A tyrosine on a helix of the target lies at the middle of this site, offering both an aromatic ring and a polar hydroxyl. What could a binder place around it? The target is a polymerase nucleotidyl transferase domain-containing protein, and the binder is a nanobody. Every structure and binding effect described here is computed from predicted structures, not measured in a laboratory.

The target's sequence is MRDIGREDLLKELAALQPILERDGVFHMQLFGSRARGDNRADSDVDVLIDVDPDRKFSLFDMAGVYGHIEDRLGLESSVVVRRYTPDDFIDRILLDAIPVF

The nanobody's starting sequence is QVQLQESGGGLVQAGGSLRLSCAASRSIRSFSIVNWYRQPPGMQRELVATIIGNTFTKYADSVKGRFTISRDRARNTVYLQMNSLKPEDTGVYYCNAIEVFYPSGSYDNYWGQGTQVTVSS

In silico complex, binder last:
């Protein structure tokens, strides 16, 4: 998808929930320019994810998050995993984040 | 088929810096796993750093805070910035890319030829 609006983007990302939950992703939020609505058509899809700490989350699982987003949307993504990220940075992300699932 | 070419190795004094480059012969998927490995003299090859996309990075404990992996998608190139180099960082550095195909999950695995890094005391 090339010129997707925020509402449609949120719906498309939410549709990935069953696949991503299988891999241990239980929470996703959209942030950055697409959440603010000041994005370009080719802007990355910025997402913050929570992964189950009691499940194995391999590098292949991480690659899978990027891969499923890109396959569905035709857009590149930037994926931030909460537990691997300093709290200061998370706090800044949450200022404009929108829950997806 | 992807060809990976490392460059930027050389001889440097302890405390110095080097930037390694890994250029791919074509664009690889943004969700490919790209690793830097190193092989110290007489030792096994060891993982140094990983990047997936532009934002997910992981480092060996021995290099955290000193090395930074990054990706230039437009140039099909992954970099390893190595600061505060120590003699124990000496070795042959290899670029490795794992290109994963979704939704199937099949993958191809590519290795570069390696570039020598020598850190003198």
């Amino acid at each position: 998808m090339r010129d997707i609006g925020r509402e449609d983007l949120l719906k498309e990302l939410a549709a990935l929930q069953p696949i991503l939950e299988r891999d241990g992703v239980f929470h996703m939020q959209l942030f950055g320019s697409r959440a603010r609505g000041d994005n370009r058509a080719d802007s990355d899809v910025d997402v913050l994810i929570d992964v189950d700490p009691d499940r194995k989350f391999s590098l292949f699982d991480m690659a899978g998050v990027y891969g499923h987003i890109e396959d569905r949307l035709g857009l590149e993504s930037s994926v931030v995993v909460r537990r691997y990220t300093p709290d200061d940075f998370i706090d800044r992300i949450l200022l404009d984040a929108i829950p997806v699932f | 088929q992807v060809q990976l070419q490392e460059s930027g190795g050389g001889l440097v004094q302890a405390g110095g810096s080097l930037r390694l480059s890994c250029a791919a012969s074509r664009s690889i998927r943004s969700f490919s796993i790209v690793n830097w490995y190193r092989q110290p003299p007489g030792m096994q090859r060891e993982l140094v750093a990983t990047i997936i996309g532009n934002t997910f990075t992981k480092y060996a404990d021995s290099v955290k805070g000193r090395f930074t992996i990054s990706r230039d998608r437009a140039r099909n190139t992954v970099y390893l910035q190595m600061n505060s180099l120590k003699p124990e960082d000496t070795g042959v550095y290899y670029c490795n890319a794992i290109e994963v195909f979704y939704p199937s999950g099949s993958y191809d695995n590519y290795w570069g030829q390696g570039t020598q890094v020598t850190v003198s005391s």

Both chains are numbered sequentially as shown, not by an antibody scheme. The tyrosine is the target's Y66. Near it lie a greasy helical patch (L59, F60, M62, A63), an acidic group (E70, D71, E76) and a strand edge (S77, S78, V79). In the starting model, binder residues F31, I52, T55 and F56 all meet Y66, Y102 and Y107 reach the helices, and R73 pairs with E76.

What if the binder's CDR2 takes two mutations, I to S at position 52 and G to M at position 53? I52 sits against the target's L59, M62, A63 and Y66, and its backbone hydrogen-bonds to Y66; G53 only grazes Y66. This candidate strongly underperforms in silico, and the running best stays as it is. The model gives no reliable placement for S52 or M53, so their contacts can't be read. A likely reason is that small, polar serine gives the greasy patch too little, though M53 may share the blame.

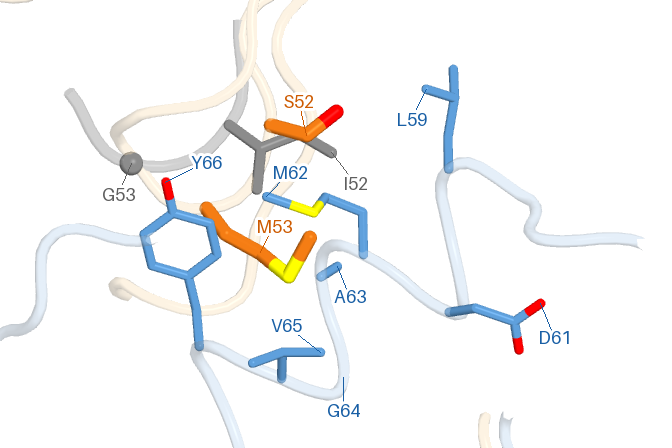
The mutations I52S and G53M on the earlier design's pose, with old side chains gray, new ones orange, and target residues including L59, M62, A63 and Y66 blue. Each close-up shows one of several predicted models, with close polar atoms joined by dashes; the text counts only contacts that most of the models share.

What if F becomes A at position 31 in CDR1, while T becomes N at position 55 in CDR2? F31 lies on the target's Y66, G67 and E70; T55 hydrogen-bonds to Y66 and to the backbone of V79, and touches S78. Computed binding goes up, and both mutations carry forward. A31 makes only faint contacts, while N55 keeps all of T55's. Elsewhere, the binder's R29 now forms a salt bridge with the target's D71, and N54 hydrogen-bonds to E76. Those polar gains may outweigh the lost aromatic contact, but the pair can't be separated.

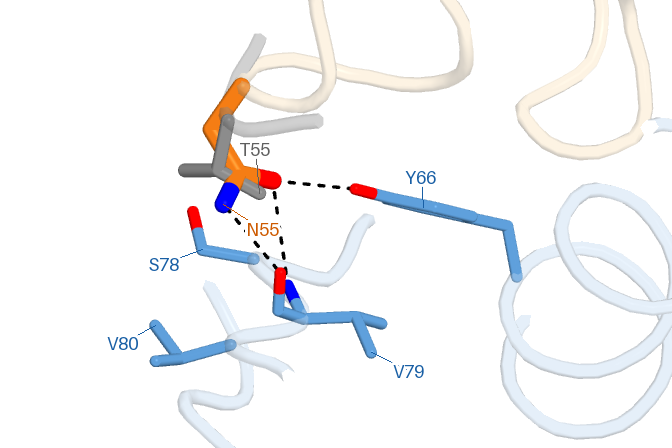
The mutation T55N beside the target's Y66, S78, V79 and V80.

Does the CDR3 loop need its large aromatic at position 102, or will Y to T do? Y102 hydrogen-bonds to the backbone of the target's F60 and G64 and rests on A63, G64 and H68. Predicted affinity is higher with threonine, which joins the running best. T102 keeps only H68, while the binder's V100 gains A63. The contact list alone doesn't explain the gain; perhaps the smaller side chain lets the loop settle better.

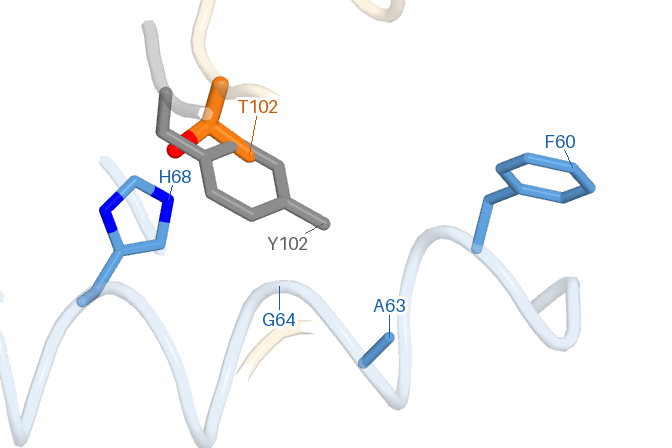
The mutation Y102T beside the target's F60, A63, G64 and H68.

What follows from S to D at position 30 in CDR1, together with I to V at position 52? S30 touches the target's Y66 and E70 and hydrogen-bonds to E70; I52 covers L59, M62 and A63. The pair is expected to be a much weaker binder, so the running best is unchanged. The whole pose shifts, V52 loses its steady contacts, and D30 ends up near E76. Two negative charges repel, which plausibly makes an acid costly here, though this candidate alone can't clear V52.

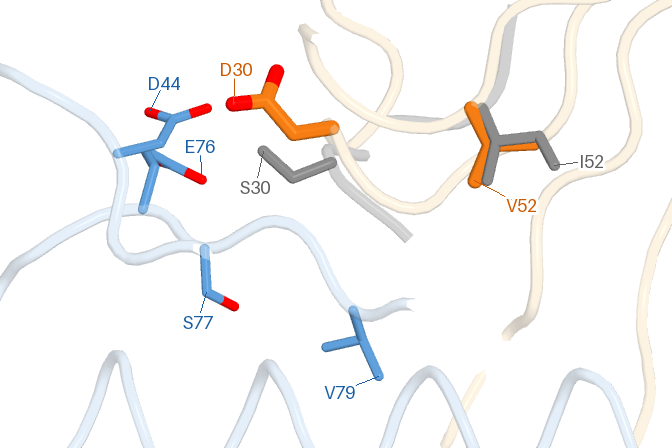
The mutations S30D and I52V, with the old binder laid onto the new pose, near the target's D44, E76, S77 and V79.

Could position 31 use more bulk, with A to V? A31 just brushes the target's A63 and G67. Predicted affinity decreases sharply, and alanine stays. V31 does gain contact with Y66 and G67, but the backbone hydrogen bond from the binder's F56 to Y66 disappears, as does F56's contact with Y84. The extra bulk may be pushing the neighboring loop out of place.

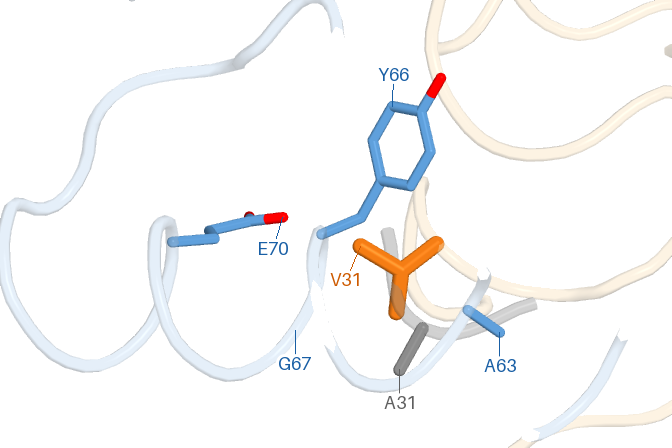
The mutation A31V beside the target's A63, Y66, G67 and E70.

How does the interface take three mutations at once: I to V at position 52, V to I at position 100 and N to S at position 109? I52 covers the target's L59, M62 and A63; V100, in CDR3, touches F60 and A63; N109, also in CDR3, has no steady contact. Computed binding is essentially level, and the running best is kept. V52 holds the same three residues and adds a backbone hydrogen bond to Y66, I100 keeps F60 but loses A63, and S109 still touches nothing steadily. Swapping one aliphatic side chain for another probably preserves most of the greasy contact.

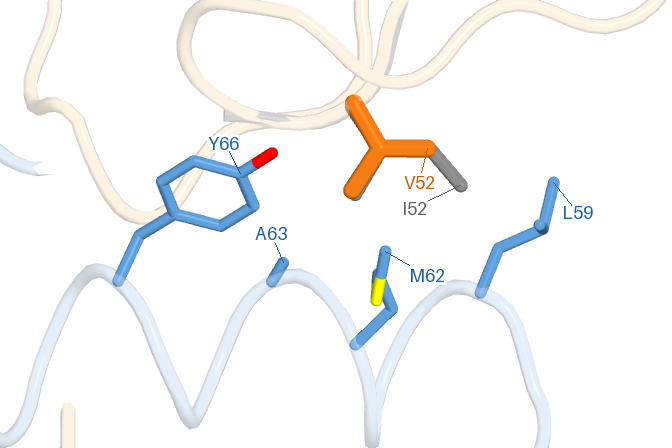
The mutation I52V beside the target's L59, M62, A63 and Y66.

What does S to I at position 32 in CDR1 bring on its own? S32 makes only slight contact with the target's A63. The candidate underperforms in silico and is set aside. I32 finds no steady contact, and although the binder's I33 gains A63 and T102 gains G64, F56 loses its backbone hydrogen bond to Y66. That loss may matter more than the small greasy gains.

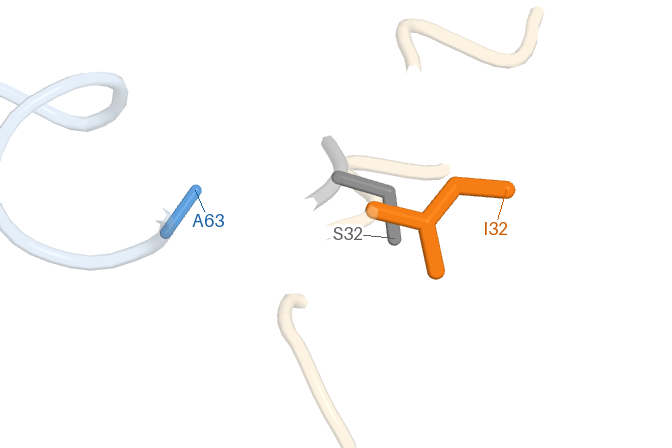
The mutation S32I beside the target's A63.

What if CDR2 changes at two adjacent positions, N to L at 55 and F to Y at 56? N55 hydrogen-bonds to the target's Y66 and to the backbone of V79, and touches S78; F56 covers M62 and Y84, with a backbone hydrogen bond to Y66. Predicted affinity is far lower, and neither mutation is kept. L55 retains only S78, and Y56 meets L59 and M62 but loses Y84 and the bond to Y66. Leucine's side chain cannot hydrogen-bond, a likely part of the cost; Y56's share is unknown.

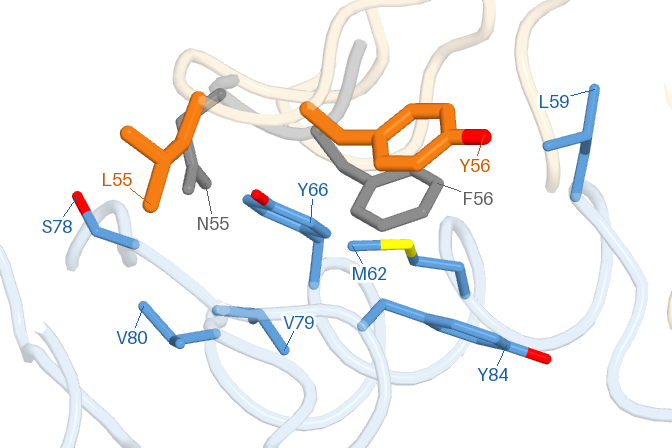
The mutations N55L and F56Y near the target's L59, M62, Y66, S78, V79, V80 and Y84.

Can histidine stand in for arginine, R to H at position 29 in CDR1? R29 lies close to the target's acidic D71 with little direct contact. The histidine version is expected to be a weaker binder, so R29 remains. Locally H29 looks busier, touching G67 and hydrogen-bonding to D71, so its own contacts don't explain the result. Histidine carries positive charge less reliably than arginine, which may count beside acids, and F56's backbone bond to Y66 is lost again.

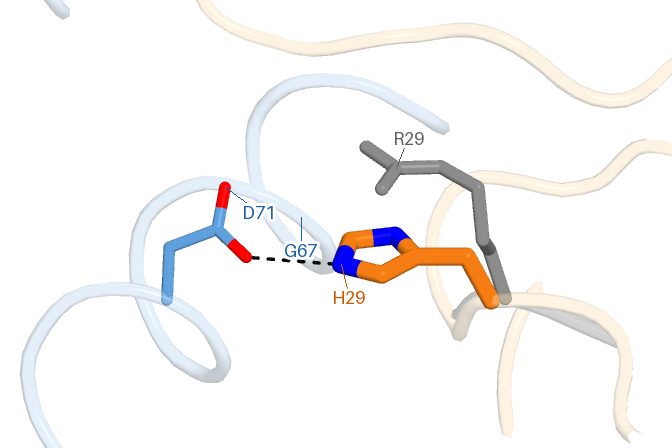
The mutation R29H beside the target's G67 and D71.

What if S to I at position 32 returns, now with I to V at position 52 and N to S at position 54? S32 grazes the target's A63, I52 covers L59, M62 and A63, and N54 touches Y66 and hydrogen-bonds to the backbone of S77. This candidate outperforms the running best in silico and replaces it, all three mutations included. I32 still only grazes A63; V52 keeps its greasy contacts and adds Y66, with a backbone hydrogen bond; S54 keeps the bond to S77. The binder's T102 also gains G64 and G67. Better seating of V52 against Y66 may help, but the credit belongs to the trio.

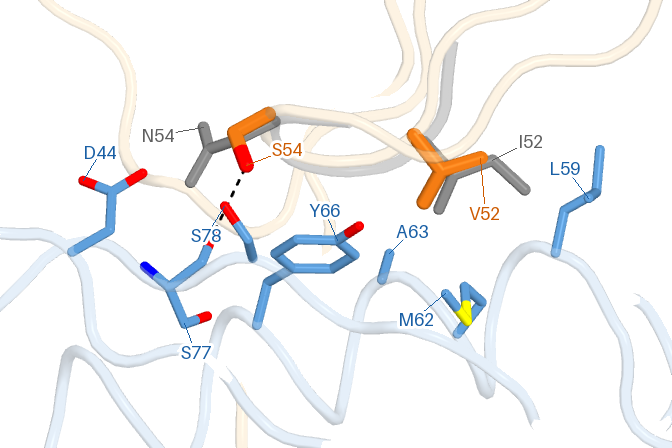
The mutations I52V and N54S near the target's D44, L59, M62, A63, Y66, S77 and S78.

Would larger side chains help at two places, S to Y at position 30 and V to L at position 100? S30 touches the target's Y66 and E70 and hydrogen-bonds to E70 through both side chain and backbone; V100 covers F60 and A63. Computed binding goes down steeply, and the running best holds. L100 keeps its contacts, but Y30 swaps its old ones for G67, the pose shifts, and V52 loses its bond to Y66. Tyrosine is probably too big for serine's place, though the pair leaves this unproven.

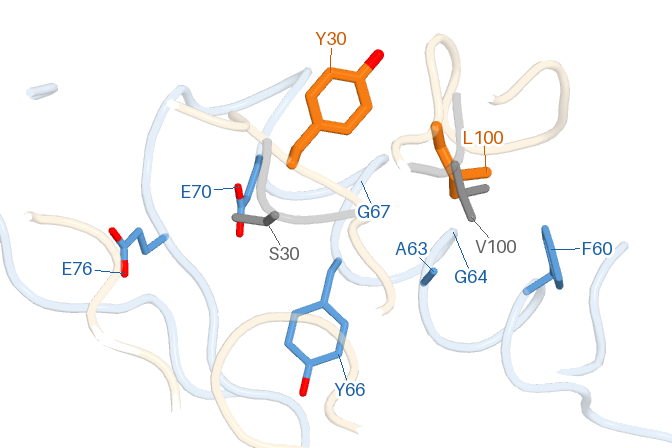
The mutations S30Y and V100L near the target's F60, A63, G64, Y66, G67, E70 and E76.

Must position 56 be aromatic, or can F become L there while V becomes I at position 100? F56 rests on the target's M62 and Y84 and makes a backbone hydrogen bond to Y66; V100 covers F60 and A63. The candidate is a weaker binder by prediction and is not adopted. I100 keeps both contacts. L56 touches M62, Y66, V79 and V81 but gives up Y84 and the backbone bond. Losing the aromatic ring is a plausible cause, though not an isolated one.

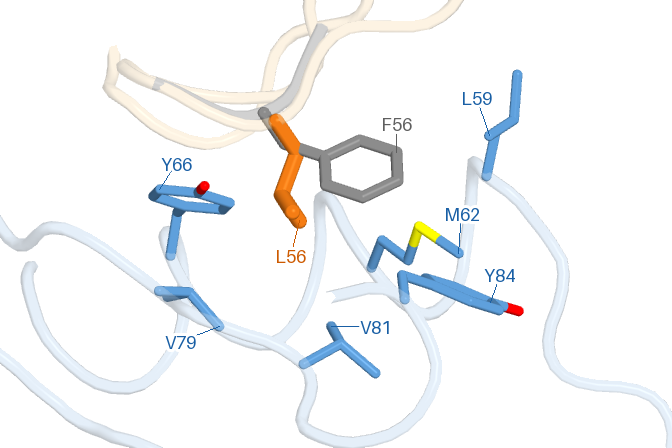
The mutation F56L near the target's L59, M62, Y66, V79, V81 and Y84.

What happens when charge enters twice, S to R at position 54 and T to D at position 102? S54 hydrogen-bonds to the backbone of the target's S77; T102 touches G64, G67 and H68 and hydrogen-bonds to D71. Predicted affinity is lower, and the running best survives. R54 forms salt bridges with D44 and E76, yet D102 has no steady contact. An acid facing D71 should be repelled, which may cancel what the arginine gains.

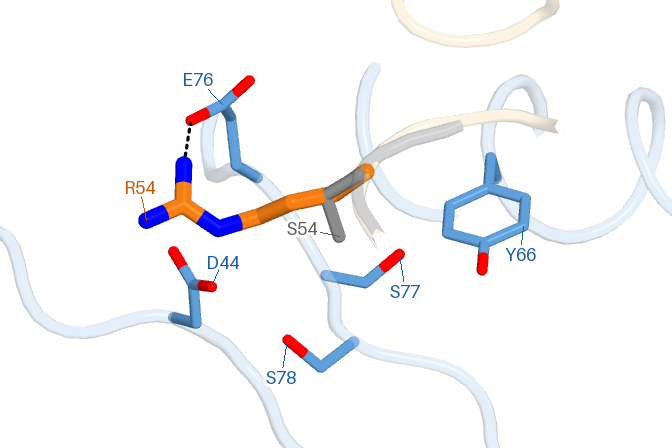
The mutation S54R near the target's D44, Y66, E76, S77 and S78.

What of A to H at position 31 combined with Y to I at position 107 in CDR3? A31 brushes the target's A63, Y66 and G67, while Y107 rests on F60. This candidate underperforms by a wide margin in silico, and both original residues stay. H31 still makes only faint contacts and I107 still meets F60, but V52 loses M62 and its backbone bond to Y66. Histidine's size may disturb a spot that holds alanine, while the loss of Y107's ring could also contribute.

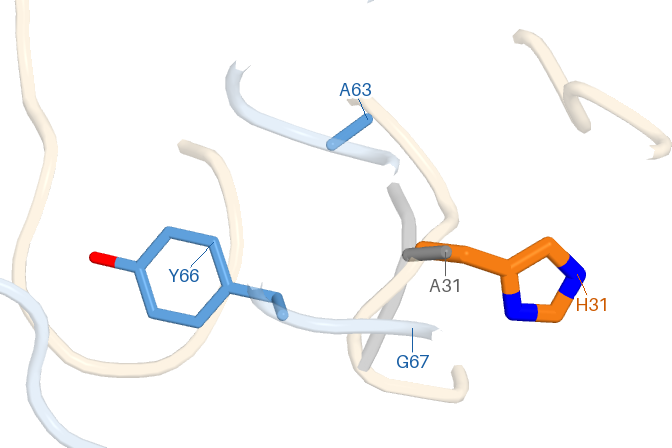
The mutation A31H beside the target's A63, Y66 and G67.

And S to Y at position 30, this time alone? S30 still touches the target's Y66 and E70, with side-chain and backbone hydrogen bonds to E70. Computed binding goes down, and serine is retained. Y30 keeps only the backbone bond to E70. Tyrosine can hydrogen-bond too, so its size is the likelier problem.

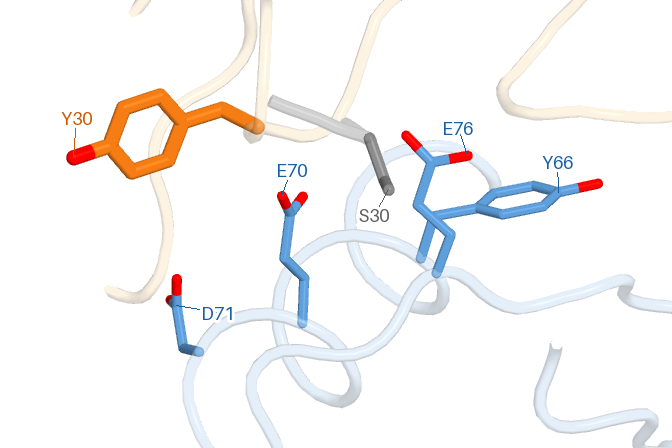
The mutation S30Y near the target's Y66, E70, D71 and E76.

Finally, what if position 102 goes back from T to Y, with N to S at position 55? T102 touches the target's G64, G67 and H68 and hydrogen-bonds to D71; N55 bonds to Y66 and the backbone of V79, and touches S78. Predicted affinity decreases strongly, and the mutations are dropped. S55 keeps every listed contact, while Y102 regains its bonds to the backbone of F60 and G64 but loses D71. V52 also loses its bond to Y66. The bulkier tyrosine may strain the loop, though S55 can't be ruled out.

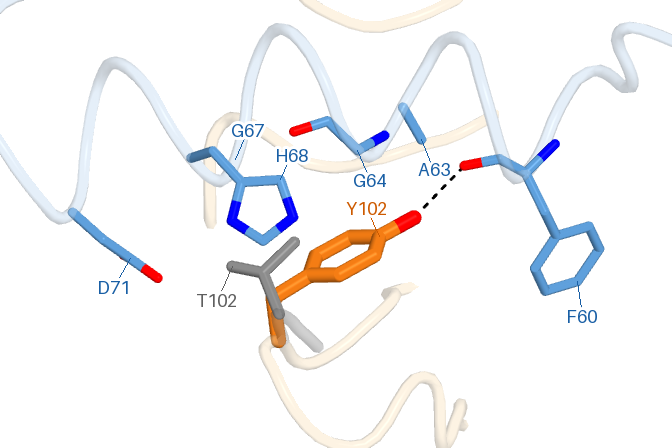
The mutation T102Y near the target's F60, A63, G64, G67, H68 and D71.

Which design stands at the end? It is the one carrying F31A, S32I, I52V, N54S, T55N and Y102T, expected to be a far stronger binder than the start. Its sequence is QVQLQESGGGLVQAGGSLRLSCAASRSIRSAIIVNWYRQPPGMQRELVATIVGSNFTKYADSVKGRFTISRDRARNTVYLQMNSLKPEDTGVYYCNAIEVFTPSGSYDNYWGQGTQVTVSS

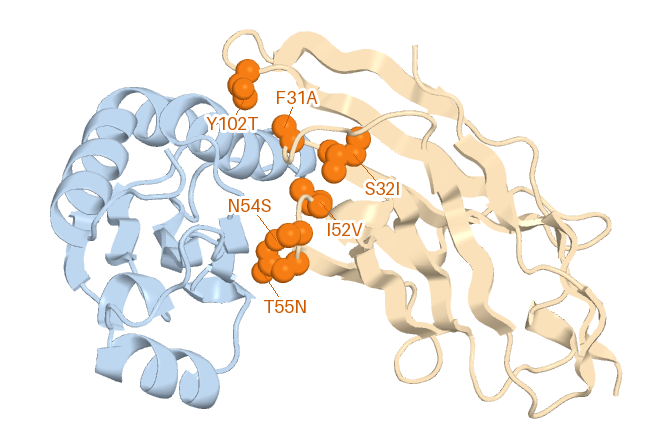
The whole final complex, target pale blue and binder pale orange, with side chains that differ from the start as orange spheres.

What, then, does this target want from a binder? The predictions favor an aliphatic residue at position 52, valine or isoleucine, against L59, M62 and A63, and a similar one at position 100 against F60. Beside them they favor phenylalanine at 56, though its replacements were only tried in pairs. At 55 they favor asparagine, whose polar side chain reaches Y66 and the strand edge; leucine there looks poor, and serine remains unclear. Small residues suit the crowded places: serine at 30, alanine at 31 and threonine at 102. Near E70, D71 and E76, arginine at 29 looks better than histidine, and R73 pairs with E70 and E76 in the final model, though it was never varied. Acids facing this group are best avoided, although both were tested alongside other mutations. Position 32 is a caution: isoleucine does worse alone, yet belongs to a trio that does better. New contacts are not enough if they disturb the CDR2 loop around Y66.